# An antibody Fv against a bacterial TfoX N-terminal domain

The binder covers a patch of strands and loops on a bacterial TfoX N-terminal domain-containing protein, where aromatic and aliphatic side chains lie among charged ones, many of them basic. The complexes described here are computer models, and every binding outcome is a prediction drawn from them.

Target sequence: MSSDPGFLEYVLDQLAMGPELEHKRLFGEYGLWLDGRIVALVCDDQLLVKPTDAGRELLGGAPPEVPPYPEARGWLLVEDLDDGEALRRLLRGTAAALPVAKGRKTRR

Starting Fv: VH: QVQLVQSGAEVKKPGASVKVSCKASGYTFTKDFIHWVRQAPGQGLEWMGYIDPENGETKYNEKFRGKATMTSDTSASTAYMELSSLRSDDTAVYYCARSARINPGIDYWGQGTTVTVSS VL: DIVMTQSPSTLSASVGDRVTITCKASQDVDDLLAWYQQKPGKAPKLLISDVDNLESGVPSRFSGSGSGTEFTLTISSLQPDDFATYFCQQGYDEPLTFGQGTKLEIK

Predicted complex (target, then binder):
């Protein structure tokens, strides 16, 4: 089954980004959006961040990569959830590294 | 190998009901979602909803609420969709199909079941 | 409901041509977009997930691009086997919705 709701709550509490970070159920797991861009998944009680070179650098260069489903590209596994400031930098750095769609708008 | 095998074609009269089966093999049936998608003659694809076989939870496209009922039997690795109060515009091919968690793509499809509703 | 609009509705091209099919979403669907191929009398086949993630066994001449509200499927060098109808599908919000389809005819 999907991630424990308590794990999602812990991740959101550590991030402490309020309405800036949106979350939504996504096929029994959770997606996290920043500025209308998916930046992370919460699945199998893990925080997986969308792979970018900026995200890899912020996680020390070679974080573990875990595919969220079979045949998917690996996403960056965050092993240390206790440093909220580092997590916020990671998600904001990831969002900044993603392509901007024409007409893209912040989800609210 | 993943396979979804659907029950055979049906010819029904208006007002009748039909129950289409979808037998899964080649994977753990309760791990993934089963979707139902319809395709009317000469038209595109319409998502009808899905069932989570692990717990029986369903989500329906509101267009099909009250028309379609989705169930599953985990002991038989089989999903079902029942259409009630059939009308001629329910004539279509009905597909069952699987998706993995968190995957927006629907990766394995049954062969389709043609339901024809005519007087 | 998120409306997915494909263009063109029908496309005629020759073997060896490069073709593109466009899919527009009525609102931002991020990169939660898939492409399917359907041949007459057959079920749809998933070609691409997450805009550009090619499914196993799909020829490399297929590629996808785009984000947000506008997406393309490209076939770099058409083969006879590519005659089919193509659908895009968003997975961002329920109900899941498909484009109306693009019929690719090979001449």
């Amino acid at each position: 089954m999907s991630s424990d709701p308590g794990f999602l709550e812990y991740v959101l509490d550590q991030l402490a980004m309020g309405p800036e970070l949106e979350h939504k159920r996504l096929f029994g797991e959770y997606g996290l959006w920043l500025d209308g861009r998916i930046v992370a998944l919460v699945c199998d009680d893990q925080l997986l961040v969308k792979p970018t070179d900026a995200g890899r650098e912020l996680l020390g260069g070679a974080p573990p990569e875990v595919p969220p489903y079979p045949e998917a590209r690996g996403w960056l596994l965050v092993e240390d959830l206790d440093d909220g400031e580092a997590l916020r930098r990671l998600l904001r750095g990831t969002a900044a590294a993603l392509p901007v769609a024409k007409g893209r708008k912040t989800r609210r | 190998q993943v396979q979804l095998v659907q029950s055979g074609a049906e010819v029904k009269k208006p007002g009748a009901s039909v129950k289409v089966s979808c037998k899964a093999s080649g994977y753990t049936f309760t791990k993934d979602f089963i979707h139902w998608v319809r395709q009317a003659p000469g038209q595109g694809l319409e998502w009808m909803g899905y069932i989570d076989p692990e717990n029986g939870e369903t989500k329906y496209n509101e267009k099909f609420r009250g028309k379609a009922t989705m169930t599953s039997d985990t002991s038989a690795s089989t999903a079902y969709m029942e259409l009630s109060s059939l009308r001629s515009d329910d004539t279509a091919v009905y597909y069952c199909a699987r998706s993995a968690r968190i995957n927006p793509g629907i990766d394995y499809w049954g062969q389709g079941t043609t339901v024809t509703v005519s007087s | 409901d998120i409306v997915m609009t494909q263009s063109p509705s029908t496309l005629s091209a020759s073997v060896g041509d490069r073709v593109t099919i466009t899919c527009k979403a009525s609102q931002d669907v991020d990169d939660l977009l898939a492409w399917y191929q359907q041949k007459p009398g057959k079920a749809p086949k998933l070609l691409i997930s997450d805009v550009d993630n090619l499914e196993s066994g799909v020829p490399s001449r297929f590629s996808g691009s785009g984000s947000g509200t506008e997406f393309t499927l490209t076939i770099s060098s058409l083969q006879p086997d590519d005659f089919a109808t193509y659908f895009c599908q968003q997975g961002y919000d329920e109900p899941l919705t498909f484009g109306q389809g693009t019929k690719l005819e090979i001449k």

Binder residues carry the prefix HC (heavy chain) or LC (light chain), and unprefixed residues belong to the target. Numbering runs sequentially along each chain and follows no antibody scheme. Each variant is built on the incumbent, the best design up to that point, and compared with it.

1. HC R101Y replaces a CDR-H3 arginine that only grazes target M1, S2, F27, E29, P68 and Y69. This swap is predicted to weaken binding greatly, and the starting design stays. The variant cannot be placed reliably on the target, so contacts offer no explanation. The arginine's charge or flexibility may matter more than its light touch suggests.

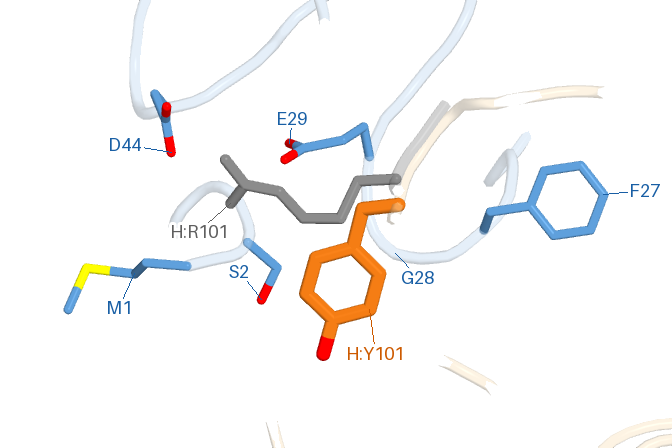
HC R101Y is shown with the old side chain in gray, the new one in orange, and target M1, S2, F27, G28, E29 and D44 in blue. Only one of the repeated predictions is pictured each time, with dashes for its possible hydrogen bonds; only those that persist from model to model count as bonds in the text.

2. HC I102F comes together with LC Y92E. The isoleucine nestles against target L26, E29, L41, P68 and Y69, while the tyrosine rests on W33 and hydrogen-bonds to K24 through its own backbone. The variant shows far poorer predicted binding and is dropped. No dependable complex emerges. Phenylalanine may crowd its site, or glutamate may forfeit aromatic packing, but the effects cannot be separated.

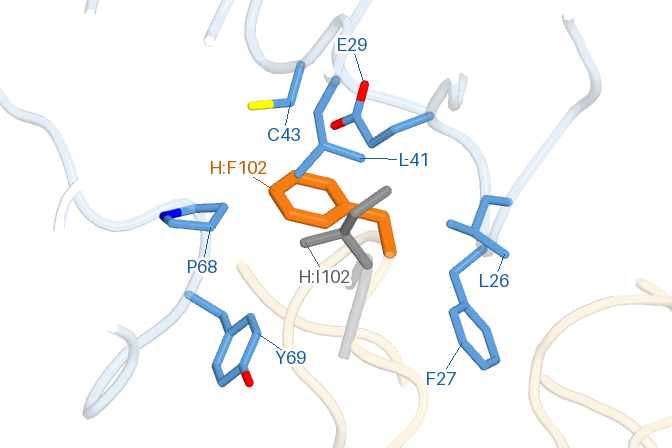
HC I102F is shown among target L26, F27, E29, L41, C43, P68 and Y69.

3. LC D31E lengthens a CDR-L1 aspartate that forms a salt bridge with target K50. The binder bearing it performs about like the incumbent in the predictions, and the swap is not kept. Glutamate makes the same bridge, and HC R101 gains contact with M1. The ion pair apparently accommodates an extra methylene without profiting from it.

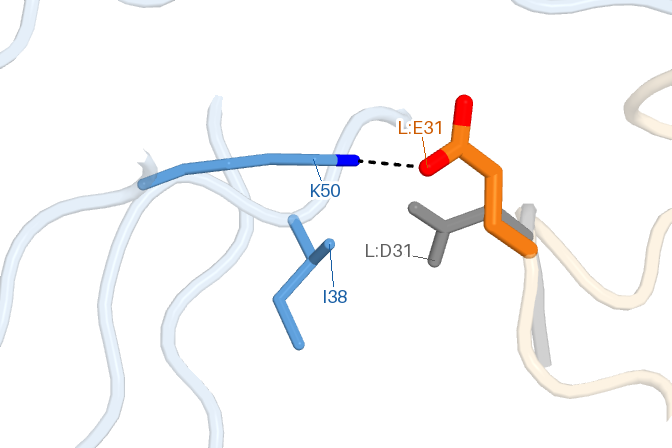
LC D31E is shown beside target I38 and K50.

4. LC D31I replaces the same aspartate, the partner of K50, with a branched hydrocarbon. Against the incumbent, it wins on predicted binding and is carried forward. The salt bridge gives way to packing against target I38. Elsewhere, HC E54 gains a hydrogen bond to S2, and LC S49 and LC D50 settle against Y69. Since either acid does less well here, covering I38 is probably worth more than an ion pair that must compete with water.

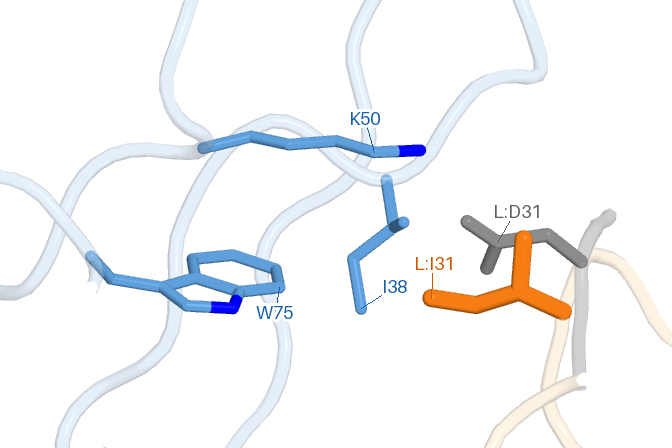
LC D31I is shown with target I38, K50 and W75.

5. HC A100I is combined with LC Y92E. The CDR-H3 alanine lies at the edge of contact with target Y69 and P70. The CDR-L3 tyrosine leans on K24 and W33, its backbone hydrogen-bonded to K24. Relative to the incumbent, the pair makes the computed interaction much weaker and is discarded. The binding geometry is too uncertain to read. Suspicion falls on LC Y92E, shared with variant 2, but it is never tested alone, and the added bulk at HC 100 could also be responsible.

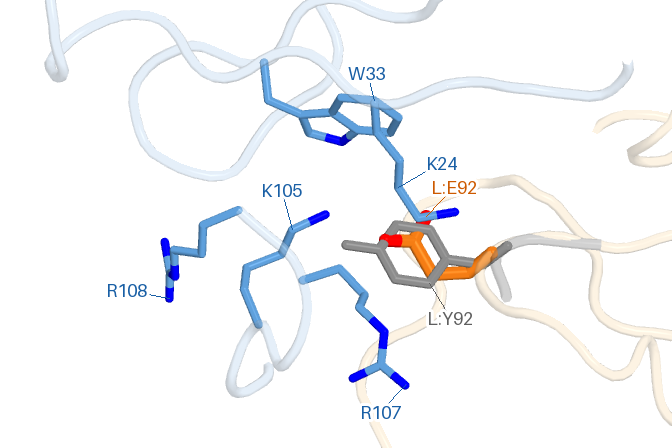
LC Y92E is shown with the variant laid onto the earlier design's pose, near target K24, W33, K105, R107 and R108.

6. HC I102L is paired with LC P95A. The isoleucine contacts target L26, E29, L41, P68 and Y69, whereas the CDR-L3 proline has no lasting contact. Together the swaps strengthen predicted binding, and both enter the incumbent. Leucine trades Y69 for C43 and forms a backbone-to-backbone hydrogen bond with F27. The alanine stays off the target, but its neighbor LC E94 now packs against F27 and hydrogen-bonds to its backbone. The bond from HC E54 to S2 and the packing of LC S49 on Y69 are lost. Leucine's different branching may fit the hydrophobic patch better, and removing proline may let CDR-L3 adjust, though neither swap can be credited alone.

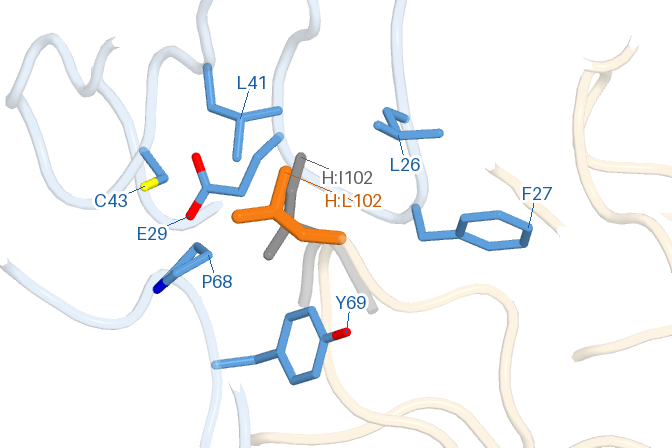
HC I102L is shown among target L26, F27, E29, L41, C43, P68 and Y69.

7. LC S49I changes a framework serine that hydrogen-bonds to target Y69. The variant shows much poorer modeled binding and is set aside. Isoleucine only skims Y69. Farther away, LC D30 gains a salt bridge with K50 but loses its hold on W33 and I38. A bulky side chain here may shift the light chain's seating, besides removing a hydrogen bond.

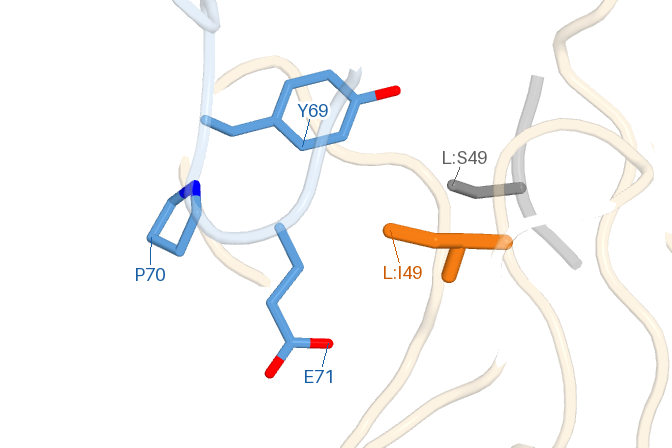
LC S49I is shown beside target Y69, P70 and E71.

8. LC L54I alters a CDR-L2 leucine that scarcely reaches target E71. The binder bearing it is predicted to perform like the incumbent, which stays. Isoleucine is just as marginal a contact, so the interface probably has little means of distinguishing the two isomers.

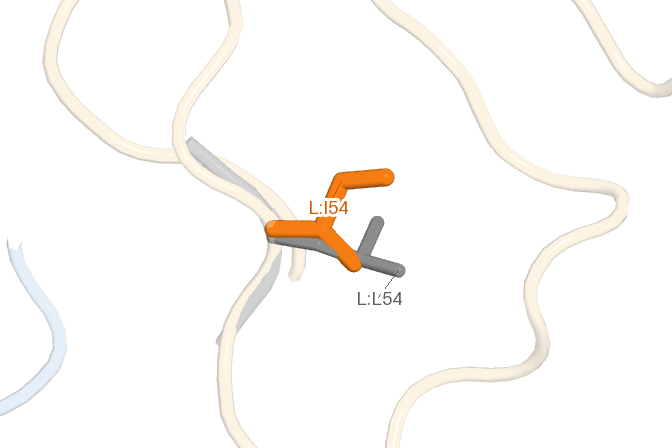
LC L54I is shown with no target residue close enough to be drawn.

9. HC F33R puts a positive charge in CDR-H1, where phenylalanine lies against target F27 and G28. Against the incumbent, it loses heavily on predicted binding and is not kept. Arginine still touches F27 but sits near the like-charged R25. HC Y50 and LC E94 both lose contact with F27, although HC R101 gains a salt bridge with E29. Repulsion and a looser enclosure of F27 are the likely costs.

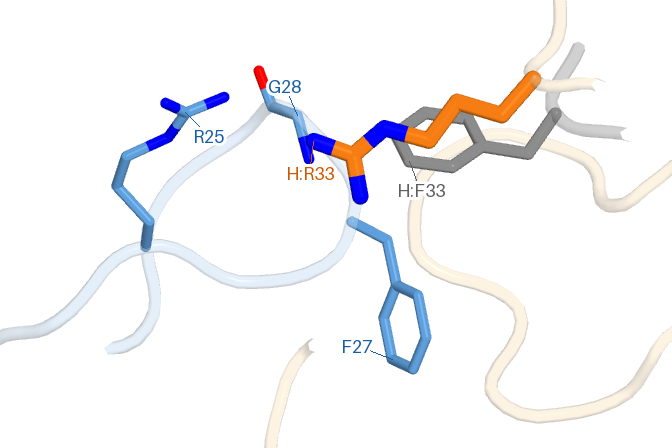
HC F33R is shown with target R25, F27 and G28.

10. LC S49R replaces the serine bonded to target Y69 with a long, charged side chain. Relative to the incumbent, it makes the modeled interaction far weaker, so serine remains. Arginine packs against Y69 without the hydrogen bond, and new bonds from HC N103 to Y69 and HC E54 to S2 do not compensate. With both isoleucine and arginine disfavored, the position appears to suit a small polar residue.

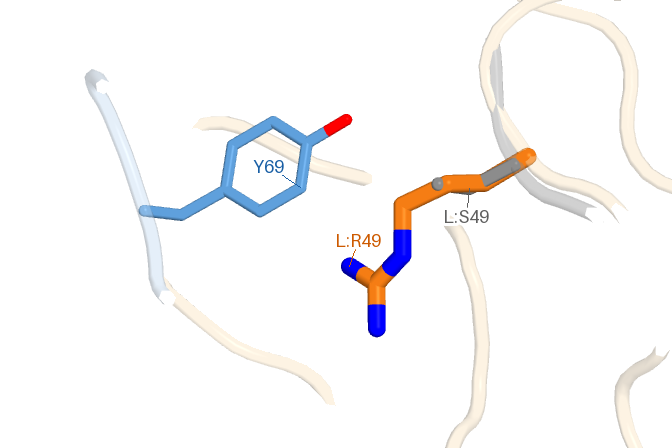
LC S49R is shown beside target Y69.

11. LC G91S adds a side chain in CDR-L3, where glycine just brushes target F27. This swap sharply weakens predicted binding and is dropped. Serine packs against F27 and LC L32 gains contact with W33, but HC P104 loses F27 and LC S49 loses its bond to Y69. Glycine may leave room that F27 needs to sit between the chains, or permit a backbone shape that serine resists.

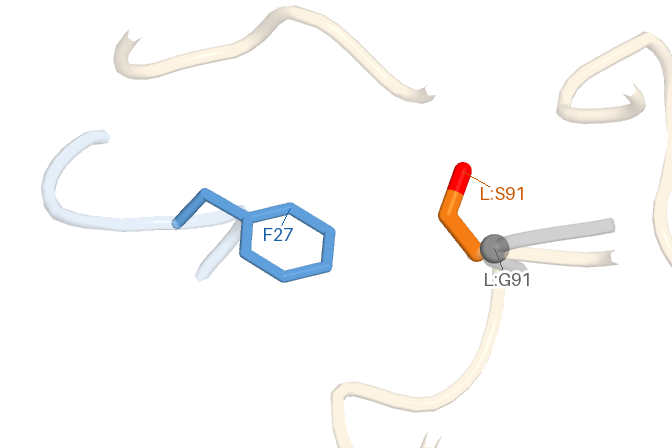
LC G91S is shown beside target F27.

12. LC L33F enlarges a CDR-L1 leucine that has no persistent contact with the target. The variant shows better predicted binding and becomes the incumbent. Phenylalanine also stays off the target. However, HC A100 now packs against Y69, and LC D50 exchanges its hydrogen bond to Y69 for a salt bridge and a backbone hydrogen bond with R73. The benefit is presumably indirect, through repacking within the Fv. LC Y92 stops packing on K24, and LC S49 loses its bond to Y69, suggesting that the serine's small size matters more than that bond.

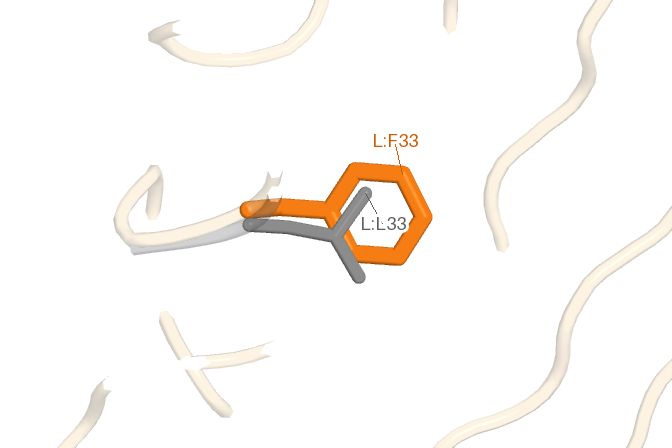
LC L33F is shown with no target residue near enough to appear.

13. LC E94I replaces a CDR-L3 glutamate that lies along target R25, L26 and F27 and hydrogen-bonds to the F27 backbone. The binder bearing it is predicted to fall far short of the incumbent, and glutamate stays. Isoleucine makes no stable contact. HC Y50 loses F27 and LC D50 leaves R73 for Y69, while LC D30 and LC Y92 pick up polar contacts. The site probably needs glutamate's reach and hydrogen-bond acceptors, which isoleucine lacks.

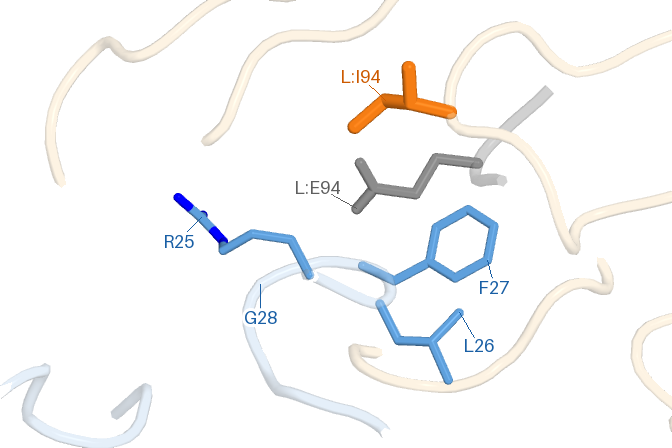
LC E94I is shown with target R25, L26, F27 and G28.

14. HC I34M changes a CDR-H1 isoleucine that makes no regular contact with the target. Against the incumbent, it roughly ties on predicted binding and is not adopted. Methionine does not engage the target either, and the Fv seems to absorb this exchange of hydrophobic side chains.

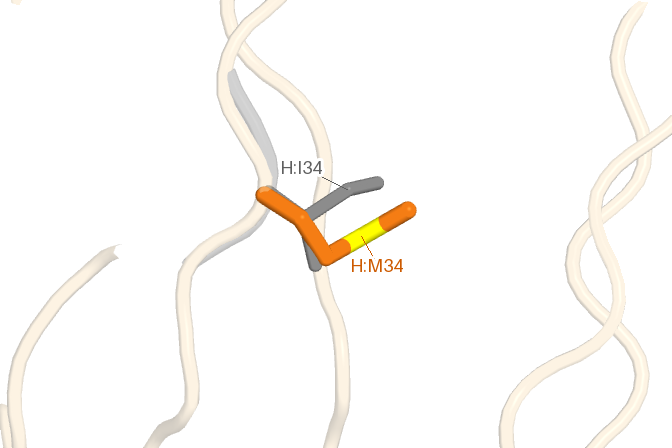
HC I34M is shown without target residues, none being close enough to draw.

15. HC N103F introduces a ring in CDR-H3, where asparagine rests against target Y69. Relative to the incumbent, it makes the predicted interaction weaker and is left behind. Phenylalanine only grazes F27 and Y69. LC I31 gains contact with W75, but LC D30 loses W33 and R37, and LC Y92 loses its hydrogen bond to K24. The ring probably fits poorly in the asparagine's space, despite its aromatic neighbors.

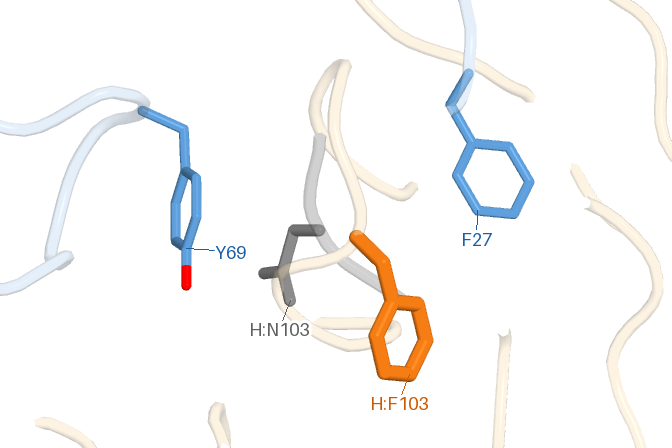
HC N103F is shown with target F27 and Y69.

16. LC D30E extends a CDR-L1 aspartate that packs against target R37 and I38 and hydrogen-bonds to W33 and the I38 backbone. This swap is computed to weaken binding greatly, and the incumbent stands. Glutamate keeps only the bond to W33. LC D28 also loses its bond to the K102 backbone, and LC Y92 comes off W33. Unlike the salt bridge in variant 3, this network seems to depend on exact side-chain length, as directional hydrogen bonds often do.

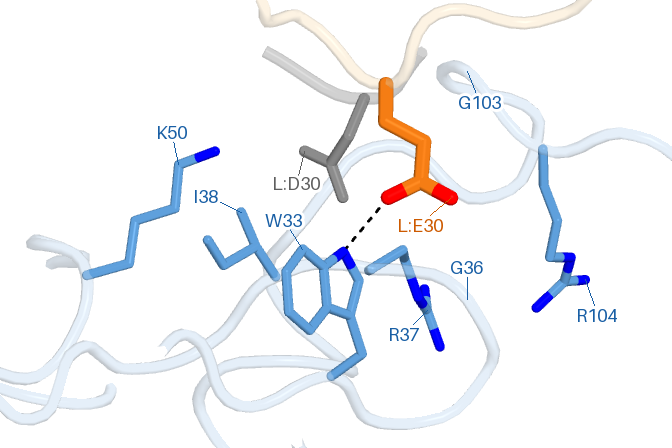
LC D30E is shown with target W33, G36, R37, I38, K50, G103 and R104.

The best design overall is variant 12, which carries HC I102L, LC D31I, LC L33F and LC P95A. It is predicted to bind far better than the starting Fv, and its interface is modeled with confidence.

Final Fv: VH: QVQLVQSGAEVKKPGASVKVSCKASGYTFTKDFIHWVRQAPGQGLEWMGYIDPENGETKYNEKFRGKATMTSDTSASTAYMELSSLRSDDTAVYYCARSARLNPGIDYWGQGTTVTVSS VL: DIVMTQSPSTLSASVGDRVTITCKASQDVDILFAWYQQKPGKAPKLLISDVDNLESGVPSRFSGSGSGTEFTLTISSLQPDDFATYFCQQGYDEALTFGQGTKLEIK

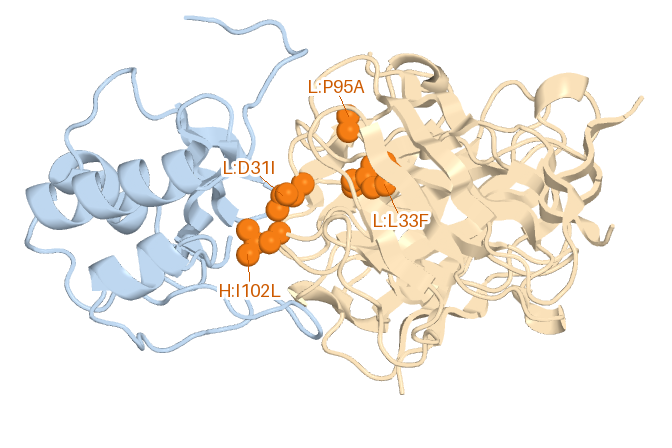
The whole final complex is shown with the target in pale blue, the binder in pale orange, and side chains that differ from the start as orange spheres.

The predictions favor a binder that surrounds target F27 with aromatic and aliphatic side chains, here HC F33, HC Y50, HC P104 and LC L96, with glycine at LC 91. The F27 backbone takes hydrogen bonds from LC E94 and from HC L102, a leucine favored in company with LC A95 that also covers L26, L41 and C43. Around W33 and I38, the preferred set is a short acid at LC 30, a hydrophobic residue at LC 31 and probably tyrosine at LC 92. Near Y69, compact polar residues suit LC 49 and HC 103. Acids at HC 57, LC 93, and LC 50 and LC 52 meet R25, K24 and R73 respectively. Phenylalanine at LC 33 and arginine at HC 101 are favored despite little direct contact.

The predictions disfavor added bulk at LC 49, LC 91 and HC 103, a positive charge at HC 33 beside R25, a longer acid at LC 30, and a hydrocarbon in place of LC E94.